Target, an imm11 family protein from Photobacterium (possibly one domain of it): MKFYQLKSDFIRGEASFSFDSKYKNILDKSDLSIKLYFDKPLINVREVYRQRNMSDVLKAIDLIPHQRLVNTFIDNFISGVQFIPVVVDVDGKLHHNYFYMNVFPTYSLLDVVKSQASSYSDYFETYGFIMDMVFDANKINEVDIKYDVFRVKEFSSSIVINEKVKRIIEDNNITGVVASPVEII

Starting design, a 63-residue minibinder: MAWTEKQKREAIAEAKKKFEDKGGTNLTVTHPDPDDETNTMTVTSAPPDPDAPNYTQTVKPPK

The site took in the target's helical residues Gln67, Val70 and Ile74, a loop bearing Phe77, and strand residues including Phe83, Pro85 and Phe99, along with His96, Lys146 and Tyr147 in other loops. The binder met it with its first helix, its first strand and several loops. All structures and binding changes described here were predicted by computation, not observed in experiments. Each candidate was made from, and compared with, the best design so far, called the working design. Edited residues belong to the binder, and the residues they touched belong to the target.

The first candidate, Lys8Met, altered a helix residue that lay against the target's Phe77. It was computed to be neutral and was not kept. Methionine touched the same ring, and the binder's His31 gained a hydrogen bond to the backbone of target Ile78. The lysine's charge apparently mattered little.

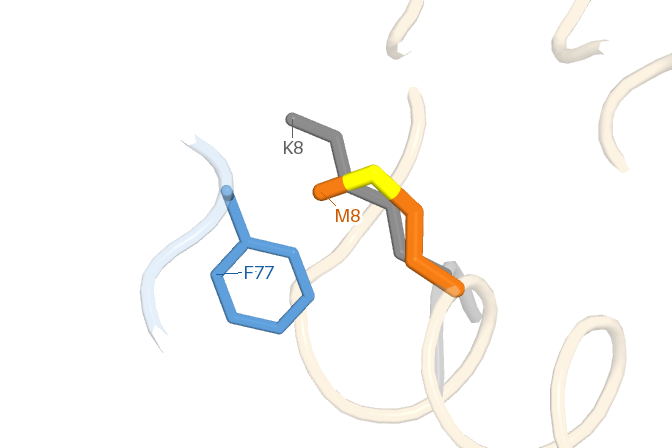
Lys8Met beside target Phe77, with the old side chain gray, the new one orange and target residues blue, as in all close-ups. Each close-up shows one of several predicted models, with close polar atoms joined by dashes; the description keeps to bonds found in a majority of the models.

Pro34Gln replaced a loop proline that rested on Lys146 and Tyr147. The computed effect was negligible, and proline stayed. Glutamine touched Lys146 and hydrogen-bonded to its backbone but left Tyr147, so gains and losses may have canceled.

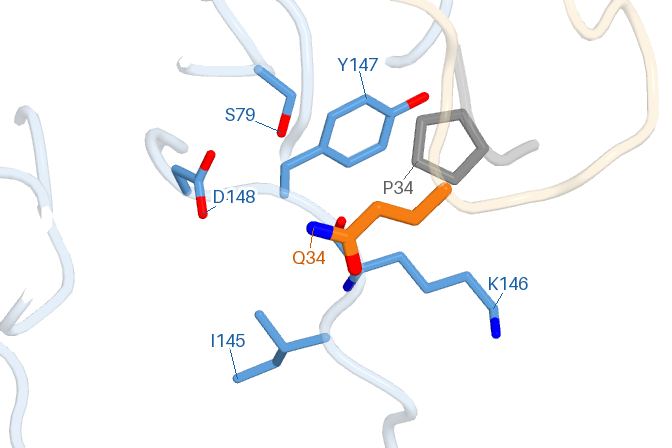
Pro34Gln with target Lys146, Tyr147 and nearby residues.

Asp33Leu changed a loop residue that formed a salt bridge with the target's Lys35 and both touched and hydrogen-bonded to Tyr147. This edit was computed to be favorable and entered the working design. Leucine kept only the nonpolar contact with Tyr147, and the binder's Pro34 and Asp35 lost contacts too. Exposed polar bonds compete with water, so they may have been worth less than a hydrophobic side chain against the ring.

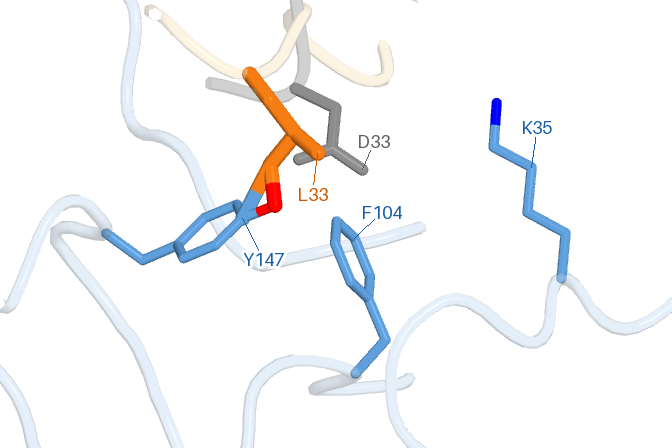
Asp33Leu with target Lys35, Phe104 and Tyr147.

His31Phe came next, at a loop position that by then touched only Phe77. The computed change was favorable, and it was carried forward. Phenylalanine reached Ile74 and Ser79 as well, suggesting that a larger, less polar ring better covered this mostly hydrophobic patch.

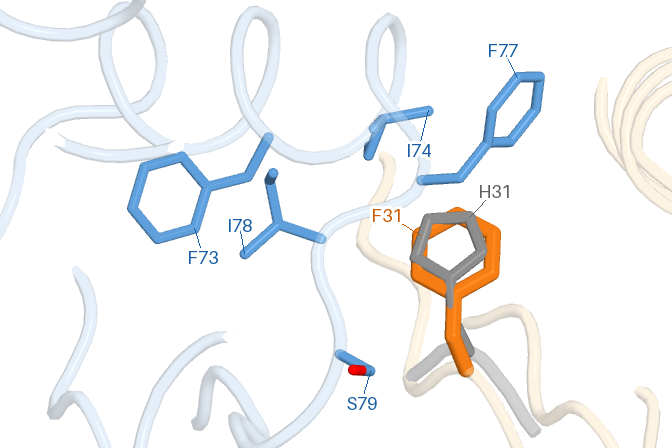
His31Phe with target Phe73, Ile74, Phe77, Ile78 and Ser79.

In Glu5Ile, the residue replaced was another helix position leaning on Phe77. The candidate was computed to be unfavorable and was dropped. Isoleucine still met the ring, while the binder's Ala46 gained target Pro85 and its Thr28 lost target Val70. These shifts offered no clear explanation, though β-branched residues tend to suit helices poorly.

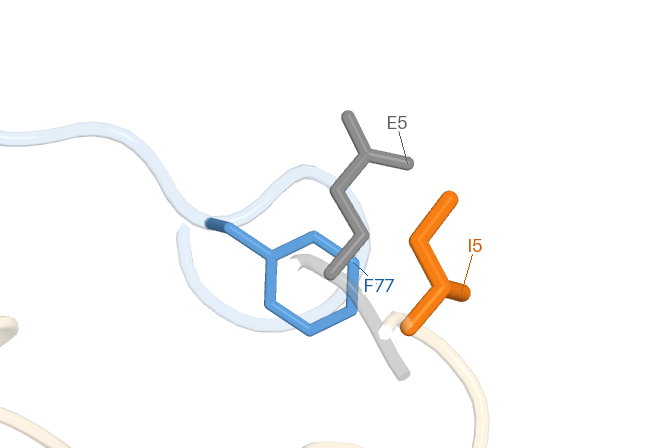
Glu5Ile beside target Phe77.

Thr30Tyr/Pro47Trp combined edits to a strand residue touching Phe104 and a loop residue with no consistent target contact. The pair was computed to be strongly unfavorable and was discarded. The binder could no longer be placed reliably on the target, so no new contacts could be assigned. Either bulky ring might have disrupted the fit or the fold.

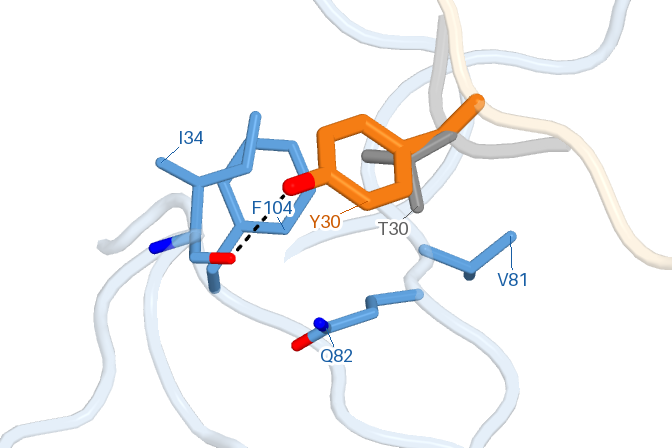
Thr30Tyr with target Ile34, Val81, Gln82 and Phe104.

Thr25Ile/Leu33Pro altered two loop residues, the threonine lacking a stable partner and the leucine now lying against Lys146 and Tyr147. Together the edits were computed to be favorable, and both joined the working design. Ile25 reached His96, and Pro33 kept the leucine's partners. Elsewhere, the binder's Phe31 added target Ile78, and its Thr44 and Ala46 met target Pro85. Added nonpolar contact or a stiffer loop could have helped, but neither edit could be credited alone.

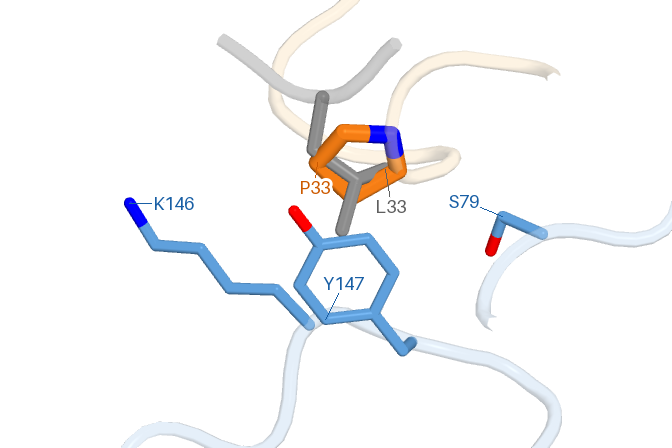
Leu33Pro with target Ser79, Lys146 and Tyr147.

Phe31Val/Ala52Ser changed the ring that spanned Ile74, Phe77, Ile78 and Ser79, along with a loop alanine that grazed Lys40. The computed outcome was unfavorable, and neither edit was kept. Valine fell short of Ile74, while serine remained at the fringe of Lys40. Reduced coverage at position 31 was the likelier cause, although this pair did not isolate it.

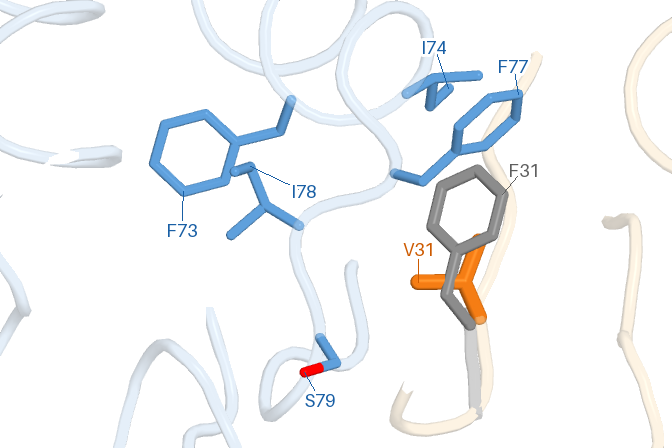
Phe31Val with target Phe73, Ile74, Phe77, Ile78 and Ser79.

Lys8Met/Asn54Phe edited the lysine on Phe77 and a loop asparagine that hydrogen-bonded to the backbone of Phe38 and Asp39. It was computed to make essentially no difference and was set aside. Met8 stayed on Phe77, and Phe54 traded the hydrogen bonds for contact with Lys40, Ile84 and Pro85, perhaps an even exchange.

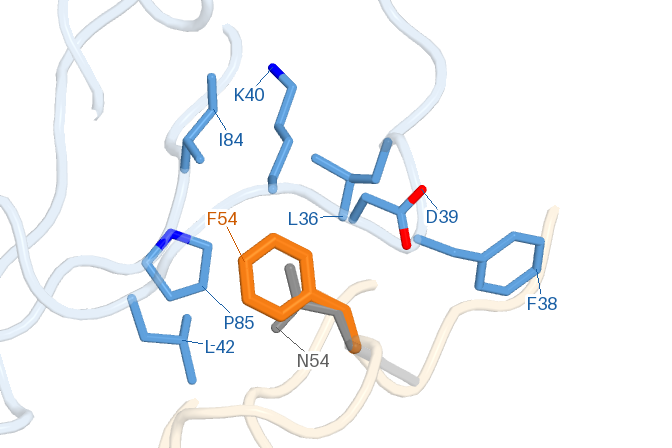
Asn54Phe with target Phe38, Asp39, Lys40, Ile84, Pro85 and nearby residues.

Val29Ala concerned a strand residue seated on Ile74. This edit was computed to be unfavorable, so valine remained. Alanine scarcely reached Ile74, and the binder's Ile25 and Thr44 lost their contacts with target His96 and Pro85. Valine probably both filled the space and supported the strand.

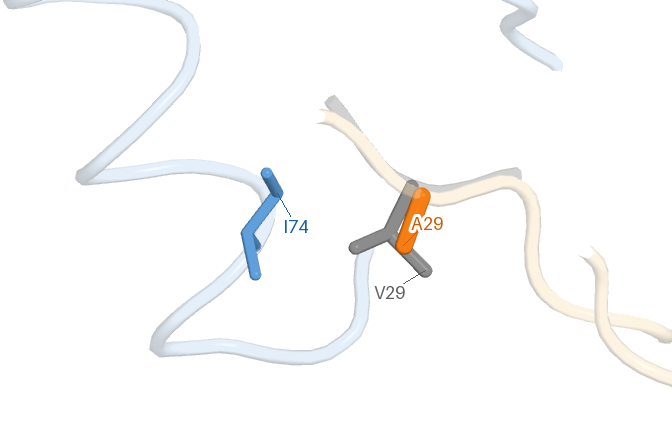
Val29Ala beside target Ile74.

Leu27Val replaced a loop residue whose backbone hydrogen-bonded to Gln67. The computed effect was unfavorable, and leucine was retained. Valine lacked that bond and only brushed Gln67, Val70 and Ile74, while the binder's Ile25 and Thr44 again lost their contacts. Branching close to the backbone may have shifted this segment.

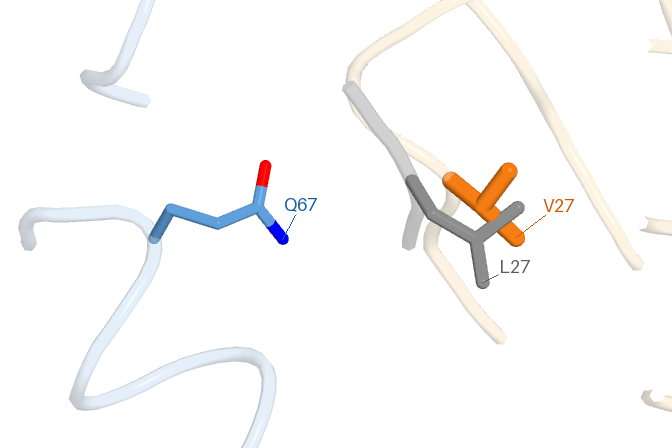
Leu27Val beside target Gln67.

Thr28Asp altered a strand residue lying against Phe83 and Phe99. It was computed to be strongly unfavorable and was rejected. Aspartate still touched Phe83 and hydrogen-bonded to its backbone, but lost Phe99. A further bond, from the binder's Arg9 to the backbone of target Asp75, did not compensate. The likely cost was stripping water from a charged group among nonpolar side chains.

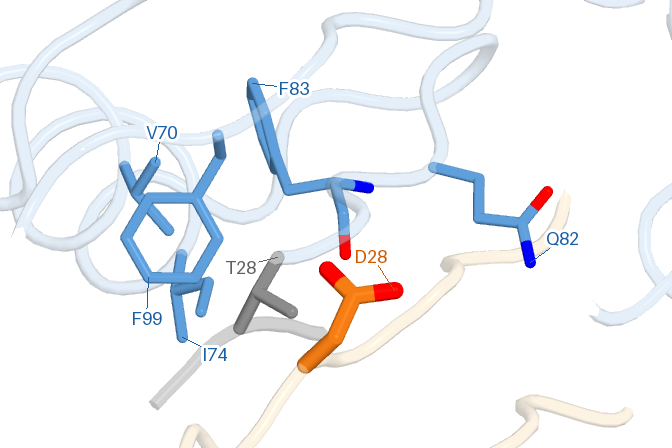
Thr28Asp with target Val70, Ile74, Gln82, Phe83 and Phe99.

Thr28Ser changed the same threonine on Phe83 and Phe99. Here the computed change was favorable, and serine passed into the working design. It kept both ring contacts and added a hydrogen bond to the Phe83 backbone. Since aspartate had also bonded there, the benefit probably lay in doing so with a small, uncharged group that stayed against Phe99.

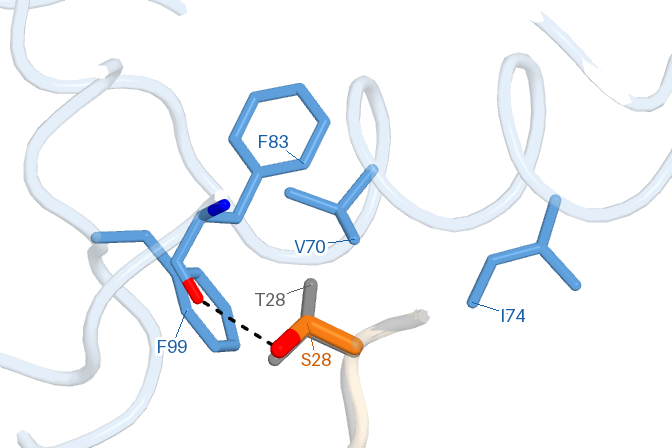
Thr28Ser with target Val70, Ile74, Phe83 and Phe99.

Ala46Thr edited a loop residue resting on Pro85. The candidate was computed to be unfavorable and went no further. Threonine touched Pro41 instead, while the binder's Phe31 lost target Ser79 and its Pro33 lost target Lys146. The extra bulk may have nudged the binder out of position.

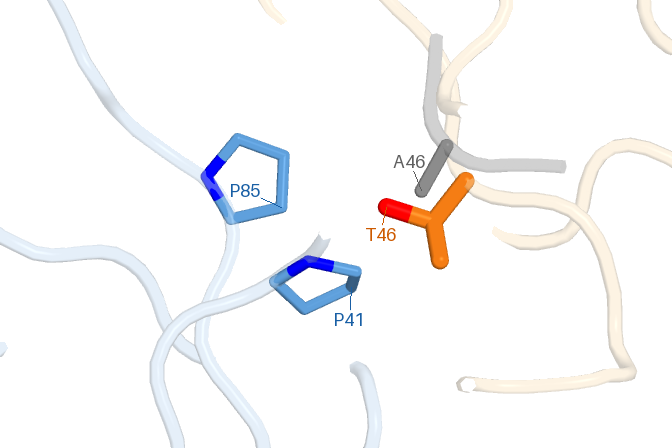
Ala46Thr with target Pro41 and Pro85.

Glu5Gln returned to the helix glutamate on Phe77. The computed result was neutral, leaving the working design as it was. Glutamine made the same contact, implying that the negative charge contributed little.

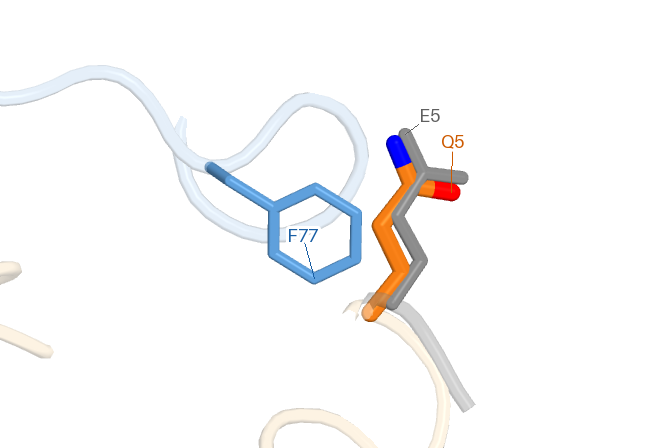
Glu5Gln beside target Phe77.

Ala46Leu again replaced the alanine on Pro85. It was computed to be unfavorable and was not adopted. Leucine kept Pro85 and added Pro41 and His96, so wider contact did not ensure a better prediction. As with threonine, a larger side chain may have prevented a close approach.

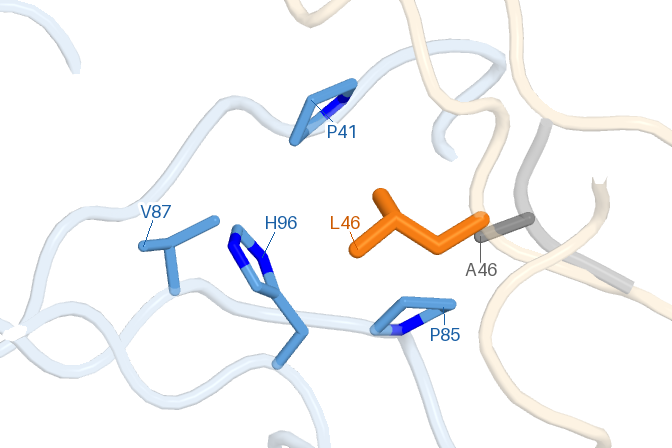
Ala46Leu with target Pro41, Pro85, Val87 and His96.

Phe31Ile substituted the ring covering Ile74, Phe77, Ile78 and Ser79. The computed effect was unfavorable, and phenylalanine stayed. Isoleucine touched only Phe77 and Ile78, though the binder's Pro33 picked up target Ser79. Like histidine and valine, it missed Ile74, suggesting that the patch needed reach as well as hydrophobicity.

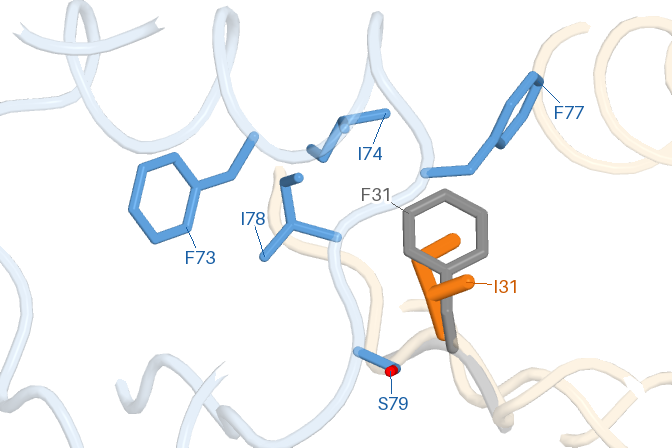
Phe31Ile with target Phe73, Ile74, Phe77, Ile78 and Ser79.

Glu5Ala also edited the glutamate against Phe77. No appreciable change was computed, and the edit was not kept. Alanine still touched the ring. Glutamate, glutamine and alanine all suit helices better than isoleucine does, which may have mattered more here than length or charge.

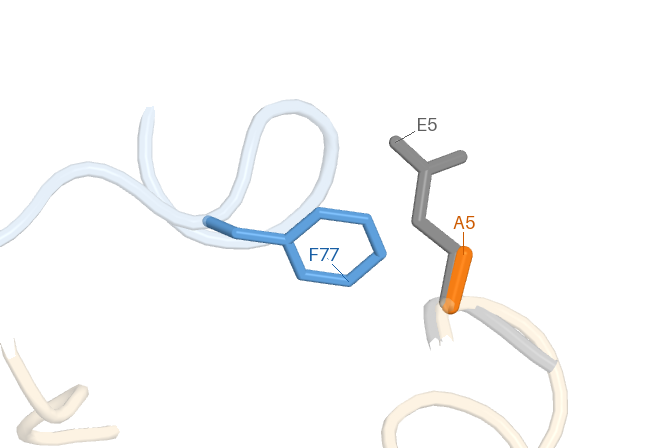
Glu5Ala beside target Phe77.

The best design overall carried Thr25Ile/Thr28Ser/His31Phe/Asp33Pro relative to the start. Its predicted binding was far more favorable than that of the starting design, and its interface was modeled with confidence.

Final design: MAWTEKQKREAIAEAKKKFEDKGGINLSVTFPPPDDETNTMTVTSAPPDPDAPNYTQTVKPPK

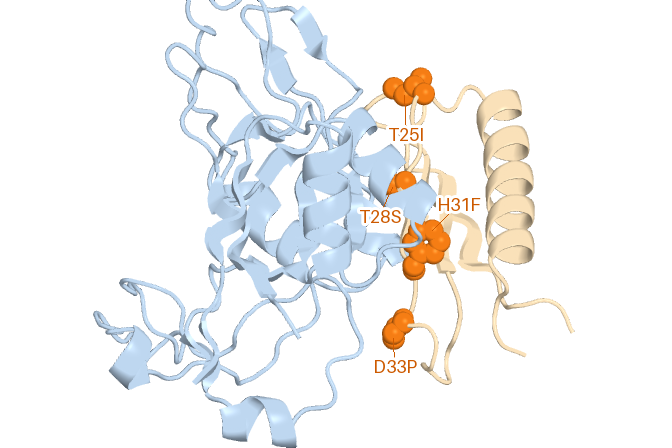
The final complex, with the target pale blue, the binder pale orange and the side chains that differ from the start shown as orange spheres.

The predictions favored an interface carried by binder positions 25 to 33, with nonpolar contacts accompanied by hydrogen bonds to the target's backbone. Position 31 did best with phenylalanine spanning target Ile74, Phe77, Ile78 and Ser79, and position 29 with valine on target Ile74. Position 28 called for a small, neutral hydrogen-bonding side chain at target Phe83, and position 27 for leucine, with its backbone bond to target Gln67. A nonpolar residue suited position 33 beside target Tyr147, while Pro33 and Ile25, the latter on target His96, were supported only as a pair. Alanine was preferred at position 46 against target Pro85, and positions 5, 8, 34 and 54 tolerated some change without gain. The predictions disfavored, most strongly, aspartate at 28 and the combination of large rings at 30 and 47, and also smaller side chains at 27, 29 and 31, larger ones at 46, and isoleucine at 5.